Side-chain swaps in an antibody Fv against a signal recognition particle protein

The chemical problem was to fit antibody loops against a mostly helical surface where aromatic and aliphatic side chains lie among polar and charged ones. Covering the greasy parts can favor binding, but burying a polar group without a partner has a cost. The target was a sequence assigned to the signal recognition particle of Pseudomonadota, possibly a single domain. All structures and binding effects here came from computation, not measurement.

Target sequence: MKLRYFGCCVLTLVVTEARAAASYEVVSNVGSVLAAEEFCGLNYDQPAIAAYIEKNVPADDMTFASSLNMQVIGVKAFQKEMSASQKTAHCTQIARVAKSYGFTK

Starting Fv: VH: QVQLVQSGPEVKKPGASVKVSCKASGYTFSSLIISWVRQAPGQGLEWLGWIIPESGQANYAQKFQGRVTMTTDTSTSTASMELRSLRSDDTAVYYCARKRLIKAEKNEPSYIYILDPWGQGTLVTVSS VL: DIQMTQSPVSLSASVGDRVTITCRASQSINKAVNWYQQKPGRAPKLLIYYASDLHTGGPSRFSGRGSETEFSLTISSLQPEDFATYYCQQDNHLPVTFGQGTKLEIK

Predicted complex (target, then binder):
Amino acid sequence: MKLRYFGCCVLTLVVTEARAAASYEVVSNVGSVLAAEEFCGLNYDQPAIAAYIEKNVPADDMTFASSLNMQVIGVKAFQKEMSASQKTAHCTQIARVAKSYGFTK
Amino acid sequence: QVQLVQSGPEVKKPGASVKVSCKASGYTFSSLIISWVRQAPGQGLEWLGWIIPESGQANYAQKFQGRVTMTTDTSTSTASMELRSLRSDDTAVYYCARKRLIKAEKNEPSYIYILDPWGQGTLVTVSS
Amino acid sequence: DIQMTQSPVSLSASVGDRVTITCRASQSINKAVNWYQQKPGRAPKLLIYYASDLHTGGPSRFSGRGSETEFSLTISSLQPEDFATYYCQQDNHLPVTFGQGTKLEIK
Repeated sequence: MKLRYFGCCVLTLVVTEARAAASYEVVSNVGSVLAAEEFCGLNYDQPAIAAYIEKNVPADDMTFASSLNMQVIGVKAFQKEMSASQKTAHCTQIARVAKSYGFTK
Repeated sequence: QVQLVQSGPEVKKPGASVKVSCKASGYTFSSLIISWVRQAPGQGLEWLGWIIPESGQANYAQKFQGRVTMTTDTSTSTASMELRSLRSDDTAVYYCARKRLIKAEKNEPSYIYILDPWGQGTLVTVSS
Repeated sequence: DIQMTQSPVSLSASVGDRVTITCRASQSINKAVNWYQQKPGRAPKLLIYYASDLHTGGPSRFSGRGSETEFSLTISSLQPEDFATYYCQQDNHLPVTFGQGTKLEIK
């Protein structure tokens, strides 16, 4: 009986839906850059990647790792279909974005 | 022409298992991800999971965890979904679909996963 | 889980009408919404991706808009072939979720 006047509302808050998620752009862009490390012959600074994620991904986003993994898989599949010219264009842009994120010097 | 062709309809008793297959043609099987979605009669769409043929890694919806197994056979370009311990509320049309990444074109530097194409669907009926 | 709530559940309309179907996400998903059309006895077919991008070969009378939690699909002038069920979908978070569907029927 006491549970009904407000304890249920508190329990509802505790059994929360996900309250925050990384921006779709963060997942998409980071995933694309990470997928291209080997493909484009780049070598990323692992601490810099961690720092970027810590800054841009909510700490309580329990789905980020799986969303990122799926993005990486999809971009790698996309890369397998590229022509040589498409690869050159792609890797040129990836290198610029990776540098802007601080993943490379 | 990308196509997904599914196995024929199944009638099962409660407690049995069913295996639905999905054969891909018109593209490289190792570069696709196969998602499985079902639709009970007169109801909406419900996601079951997906499988990545290259690694064999699968991801299942929690509702089906422990009852579903997804597999692939690269030599035949076939994905399969097995649902065990069938109940009457498992009666549905089961779809396979290619989960693929597409570039968003309206000034967005982003990619999104879509389901395209879909198989024709496989009716599974579970009745005593 | 992200709930996708469609409105209305069903809708009767005439050929030539303008129709808008809405989809609300239980939390922000940016623009990560797809729309599917399903005709009776057929598999769903991708119509709109990323909230507003029309899939190749889709009729220009279909448009999508929205961001964060509120999304809509508009058909500017209904054609006989547009009577179908429409589903919104998110894949920003696992599990993948669909709206419950909006059935569009001829009046």

Numbering is sequential along each chain. Binder residues are marked VH or VL, and unmarked residues belong to the target. Each variant carried one swap and was compared with the current lead, initially the starting Fv.

Variant 1. VH S110L replaced a CDR-H3 serine that only grazed target Ser28. With this swap, the binder was predicted to bind far more tightly. The leucine packed against Tyr24 and Glu25, VH Pro109 gained contact with Asn29, and VL Asn30 hydrogen-bonded to the Tyr24 backbone. Leucine probably covered nonpolar surface beyond serine's reach. This variant became the current lead.

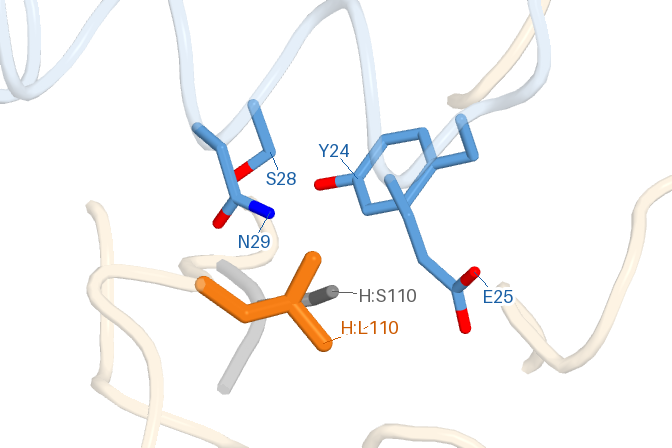
VH S110L near target Tyr24, Glu25, Ser28 and Asn29, with the old side chain gray, the new one orange and target residues blue. Here and below, any dashes link polar atoms that lie close in one sampled model; the description keeps to bonds found in a majority of the models.

Variant 2. VL V96W enlarged a CDR-L3 valine that had no consistent target contact. Here, predicted binding got worse. The tryptophan merely brushed Met70, the pose shifted, and the salt bridge from VH Arg98 to Glu81 was lost. The indole may have disturbed the fit while burying little target surface.

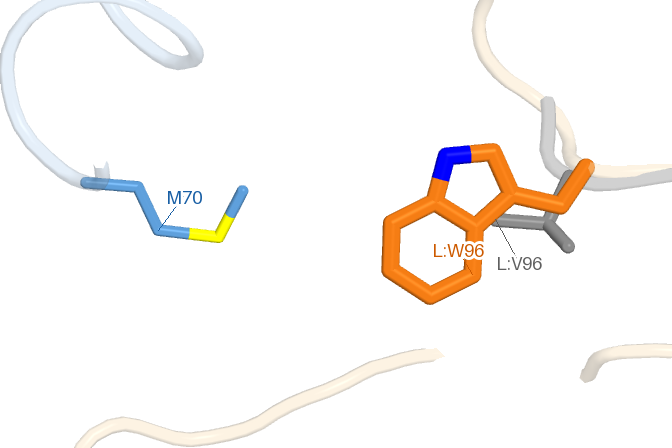
VL V96W beside target Met70, with the old binder laid onto the new pose.

Variant 3. VH Y113R changed a CDR-H3 tyrosine that lay against Met70 and Gly74 and hydrogen-bonded to their backbones. Engineered into the current lead, it loosened modelled binding. Arginine contacted Tyr24 and hydrogen-bonded to Gln71 instead, while the salt bridges to Lys80 and Glu81 disappeared. Its new contacts apparently could not replace tyrosine's combination of ring packing and backbone bonding.

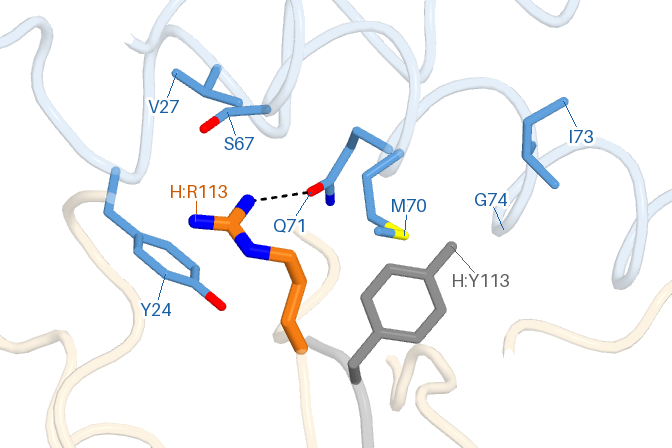
VH Y113R among target Tyr24, Met70, Gln71 and Gly74.

Variant 4. VH I52F altered a CDR-H2 isoleucine that lightly touched Ile73. In this binder, the swap sharply reduced predicted binding. Phenylalanine did pack on Ile73, but VL Asn30 lost its hold on Tyr24. The larger ring may have nudged the Fv at the expense of contacts elsewhere.

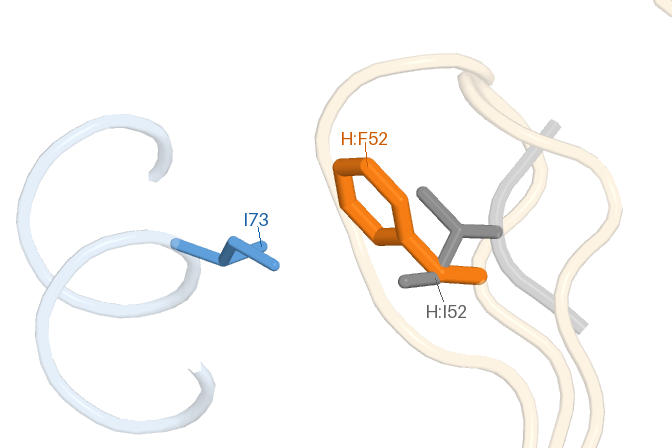
VH I52F beside target Ile73.

Variant 5. VH I112Y exchanged a CDR-H3 isoleucine that packed on Tyr24. With it, the binder was expected to bind less tightly. Tyrosine kept that contact and VH Tyr111 reached His90, but VH Pro109 left Ser32 and the Glu81 salt bridge broke. Accommodating the ring probably displaced neighboring parts of the loop.

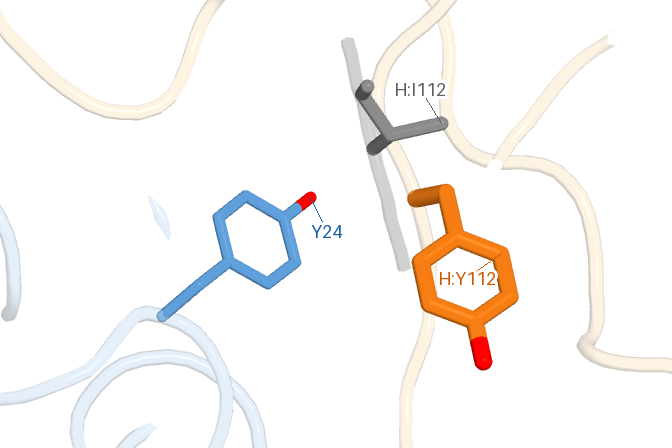
VH I112Y beside target Tyr24.

Variant 6. VL N92G removed a CDR-L3 side chain that rested on Tyr24. Predicted binding stayed about where it was. Glycine hardly reached the ring, suggesting that the asparagine contact had been worth little. The current lead was kept.

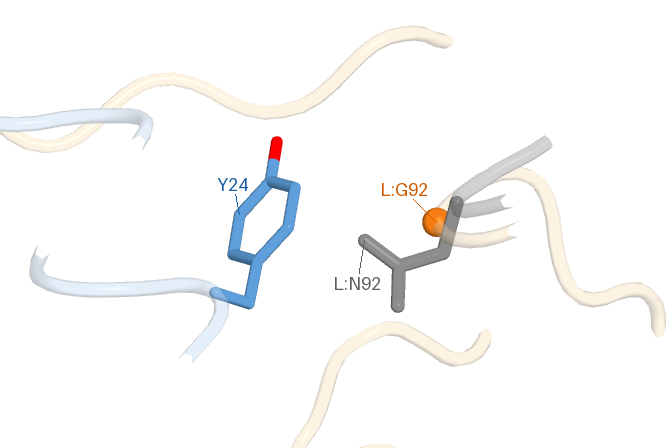
VL N92G beside target Tyr24.

Variant 7. VH N107Y replaced a CDR-H3 asparagine that made a backbone hydrogen bond with Gln93. Introduced into the current lead, it weakened computed binding. Tyrosine only skimmed Gln93, and both that bond and the salt bridge from VH Glu54 to Lys80 were lost. Asparagine may have supported a local backbone shape that tyrosine favored less.

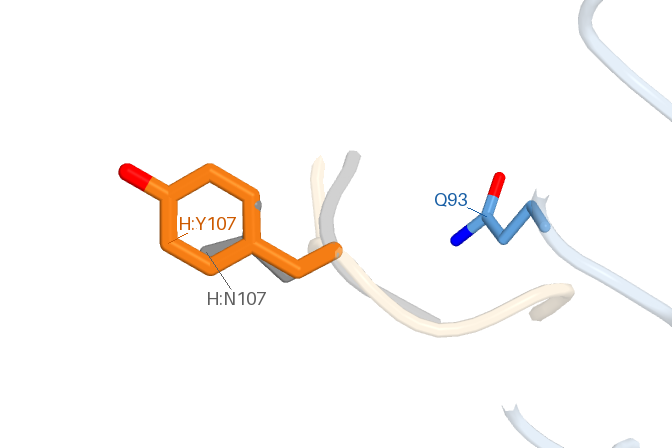
VH N107Y beside target Gln93.

Variant 8. VH P109N changed a CDR-H3 proline that packed on Asn29, Ser32 and Val97, with a backbone hydrogen bond to Ser32. The swap reduced predicted binding. Asparagine offered only a backbone hydrogen bond with Ser28, and VL Asn30 and VL Tyr50 each lost a contact with Tyr24. Proline probably supplied both a compact nonpolar surface and a restraint on the loop.

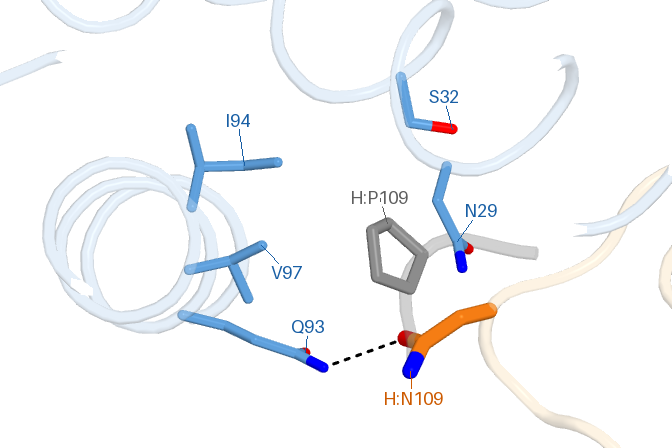
VH P109N near target Asn29, Ser32 and Val97.

Variant 9. VH P109K put lysine in place of the same proline, which lay against Asn29, Ser32 and Val97. With it, the binder was modelled as binding far less tightly. Lysine just grazed Ser28 and Asn29 and formed no salt bridge. Like asparagine, this flexible, polar residue seemed unable to reproduce proline's fit.

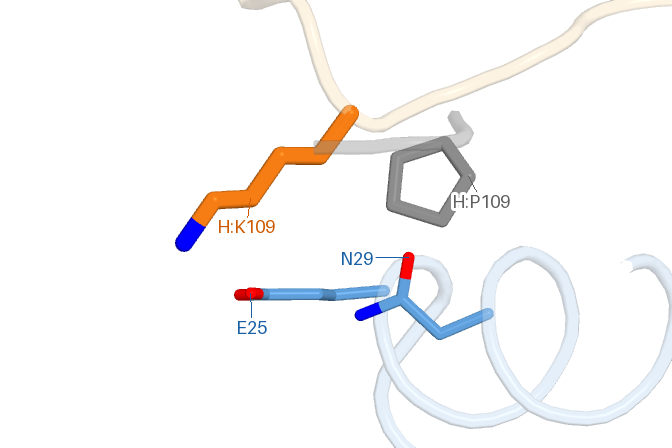
VH P109K near target Glu25 and Asn29, with the old binder laid onto the new pose.

Variant 10. VH I33T altered a CDR-H1 isoleucine in marginal contact with Met70 and Ile73. When it came to this swap, predicted binding got worse. Threonine brushed only Met70, and the salt bridges to Lys80 and Glu81 were lost. Isoleucine may have supported the surrounding loops more than its faint target contacts suggested.

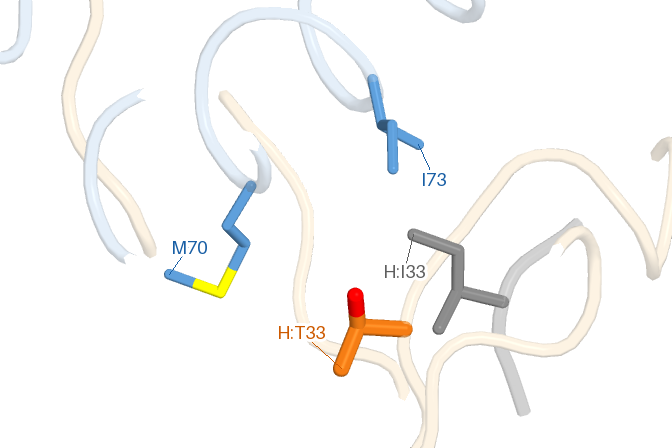
VH I33T near target Met70 and Ile73.

Variant 11. VH L110Q exchanged the leucine that packed on Tyr24 and Glu25. Built into the current lead, it greatly loosened predicted binding. Glutamine made only glancing contacts with Tyr24, Ser28 and Asn29, and the neighboring contacts gained in variant 1 vanished. Since glutamine is similar in size, leucine's advantage probably lay in its nonpolar, branched end.

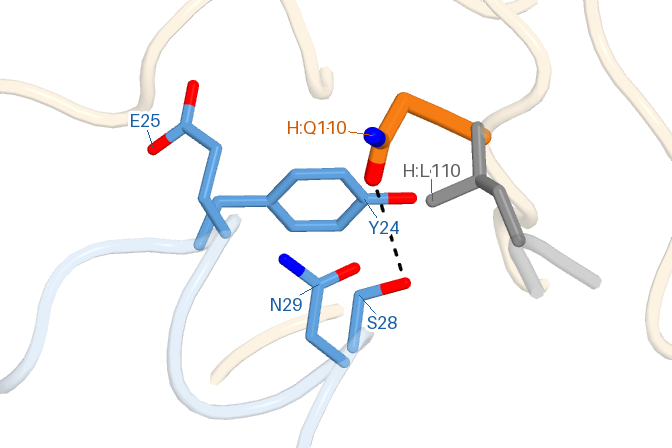
VH L110Q near target Tyr24, Glu25, Ser28 and Asn29.

Variant 12. VH L110Y placed an aromatic ring where that leucine met Tyr24 and Glu25. In this binder, the swap markedly reduced computed binding. Tyrosine packed on Glu25 and hydrogen-bonded to it, but no longer packed on Tyr24, and neither did VH Ile112. Together with serine and glutamine, this suggested that the position needed a medium aliphatic side chain against Tyr24.

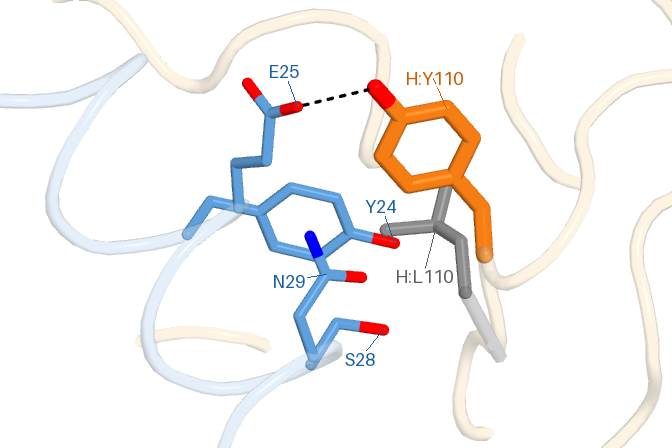
VH L110Y near target Tyr24, Glu25, Ser28 and Asn29.

Variant 13. VL Y50F removed the hydroxyl from a CDR-L2 tyrosine that packed on Tyr24 and hydrogen-bonded to Glu25. With it, the binder was predicted to bind much less tightly. The ring stayed on Tyr24, but the Glu25 bond was gone, as was the bond from VL Asn30 to the Tyr24 backbone. The hydroxyl probably helped position the light chain.

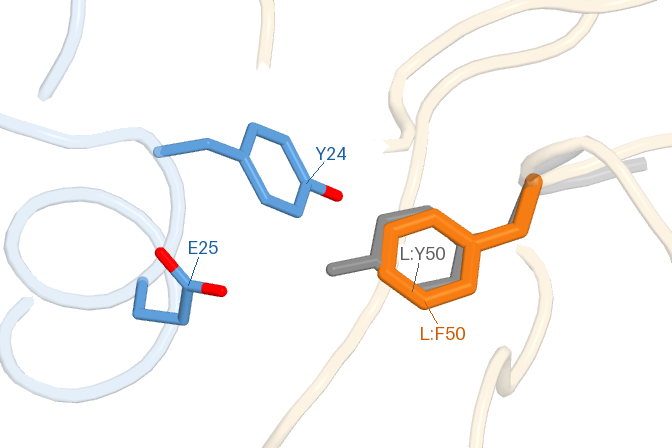
VL Y50F beside target Tyr24 and Glu25.

Variant 14. VL N30D introduced a charge at a CDR-L1 asparagine that packed on Tyr24 and hydrogen-bonded to its backbone. Here, predicted binding got better. Aspartate kept both contacts and added packing on Ser23. A carboxylate may be the stronger acceptor for a backbone NH near the start of a helix. This variant became the current lead.

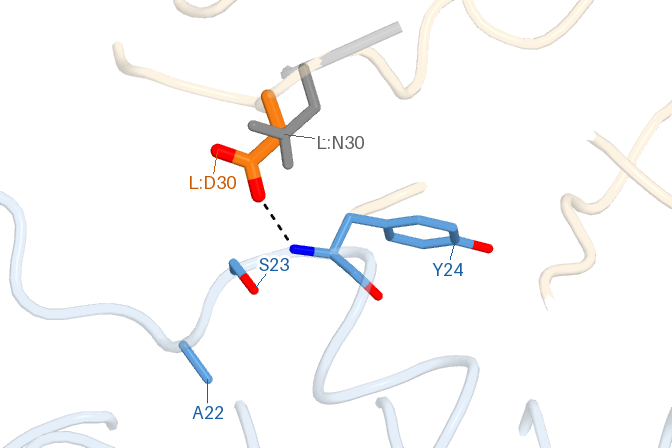
VL N30D near target Ala22, Ser23 and Tyr24.

Variant 15. VH I112T made the isoleucine lying against Tyr24 smaller and more polar. Engineered into the current lead, it loosened modelled binding considerably. Threonine still packed on Tyr24 and even hydrogen-bonded to it, but VH Tyr111 lost its backbone bond with that residue and VH Leu101 left Phe78. As with tyrosine here, the loop seemed to sit less well without isoleucine's shape and nonpolar character.

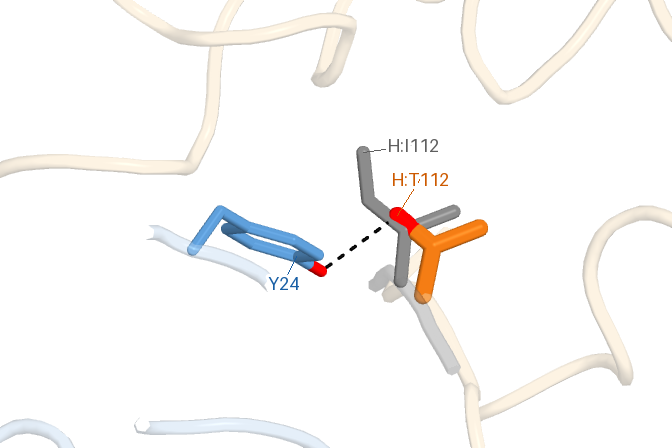
VH I112T beside target Tyr24.

Variant 16. VL N92F replaced the CDR-L3 asparagine resting on Tyr24. In this binder, the swap boosted predicted binding. Phenylalanine packed on the same residue, with no new partners. Given that glycine had matched asparagine, the gain plausibly came from a broad aromatic surface replacing an unproductive amide. This variant became the current lead.

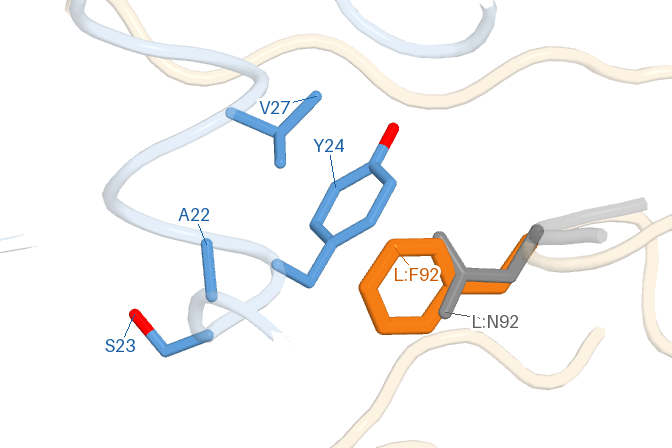
VL N92F near target Ala22, Ser23, Tyr24 and Val27.

Variant 17. VH Y113P exchanged the tyrosine that packed on Met70 and Gly74 and bonded to their backbones. With it, the binder was expected to bind far less tightly. Proline touched Tyr24 instead and, like arginine, gave up the original contacts. Its constrained backbone may have added to the cost.

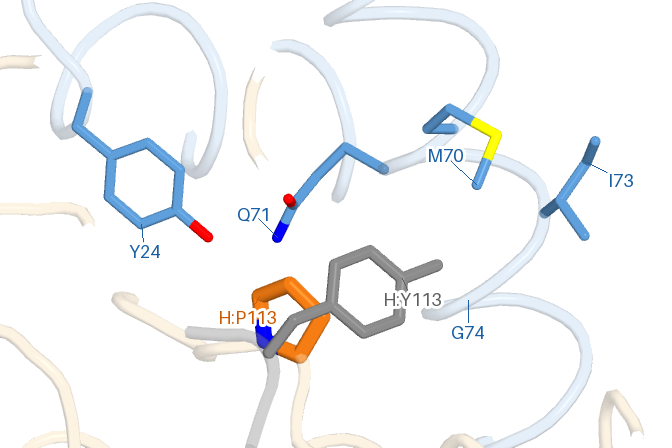
VH Y113P near target Tyr24, Met70 and Gly74.

The best design was variant 16, carrying VH S110L and VL N30D/N92F. Its interface was modelled with confidence, and it was predicted to bind far better than the starting Fv.

Final Fv: VH: QVQLVQSGPEVKKPGASVKVSCKASGYTFSSLIISWVRQAPGQGLEWLGWIIPESGQANYAQKFQGRVTMTTDTSTSTASMELRSLRSDDTAVYYCARKRLIKAEKNEPLYIYILDPWGQGTLVTVSS VL: DIQMTQSPVSLSASVGDRVTITCRASQSIDKAVNWYQQKPGRAPKLLIYYASDLHTGGPSRFSGRGSETEFSLTISSLQPEDFATYYCQQDFHLPVTFGQGTKLEIK

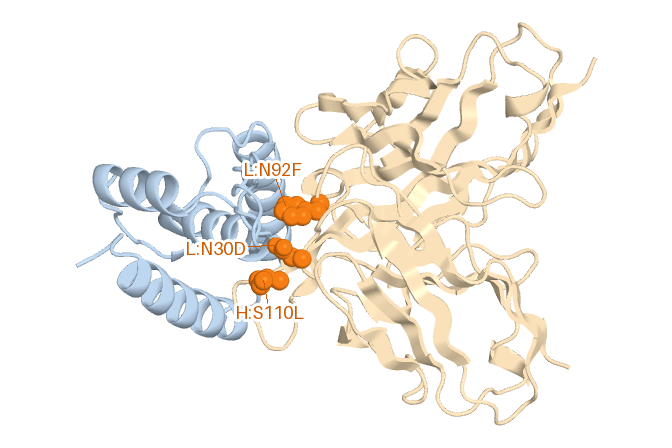
The whole final complex, with the target pale blue, the binder pale orange and side chains that differ from the start as orange spheres.

For this target, the predictions favored enclosing Tyr24 with both chains: aliphatic side chains at VH Leu110 and VH Ile112, and aromatic ones at VL Phe92 and VL Tyr50, the latter keeping its hydroxyl. They also favored a carboxylate at VL Asp30, facing the Tyr24 backbone.

Elsewhere, the models preferred the compact ring of VH Pro109 against Asn29, Ser32 and Val97, and the ring and hydroxyl of VH Tyr113 at Met70 and Gly74. VH Trp50, VH Leu101, VH Tyr111 and the salt bridge from VH Glu54 to Lys80 also carried the interface, although those positions were never varied.

The predictions argued against aromatic bulk at VH positions 52, 107, 110 and 112 or VL position 96, and against polar replacements at VH positions 33, 109, 110 and 112. A new hydrogen bond or packing contact did not pay when it came with the loss of established contacts, particularly those around Tyr24.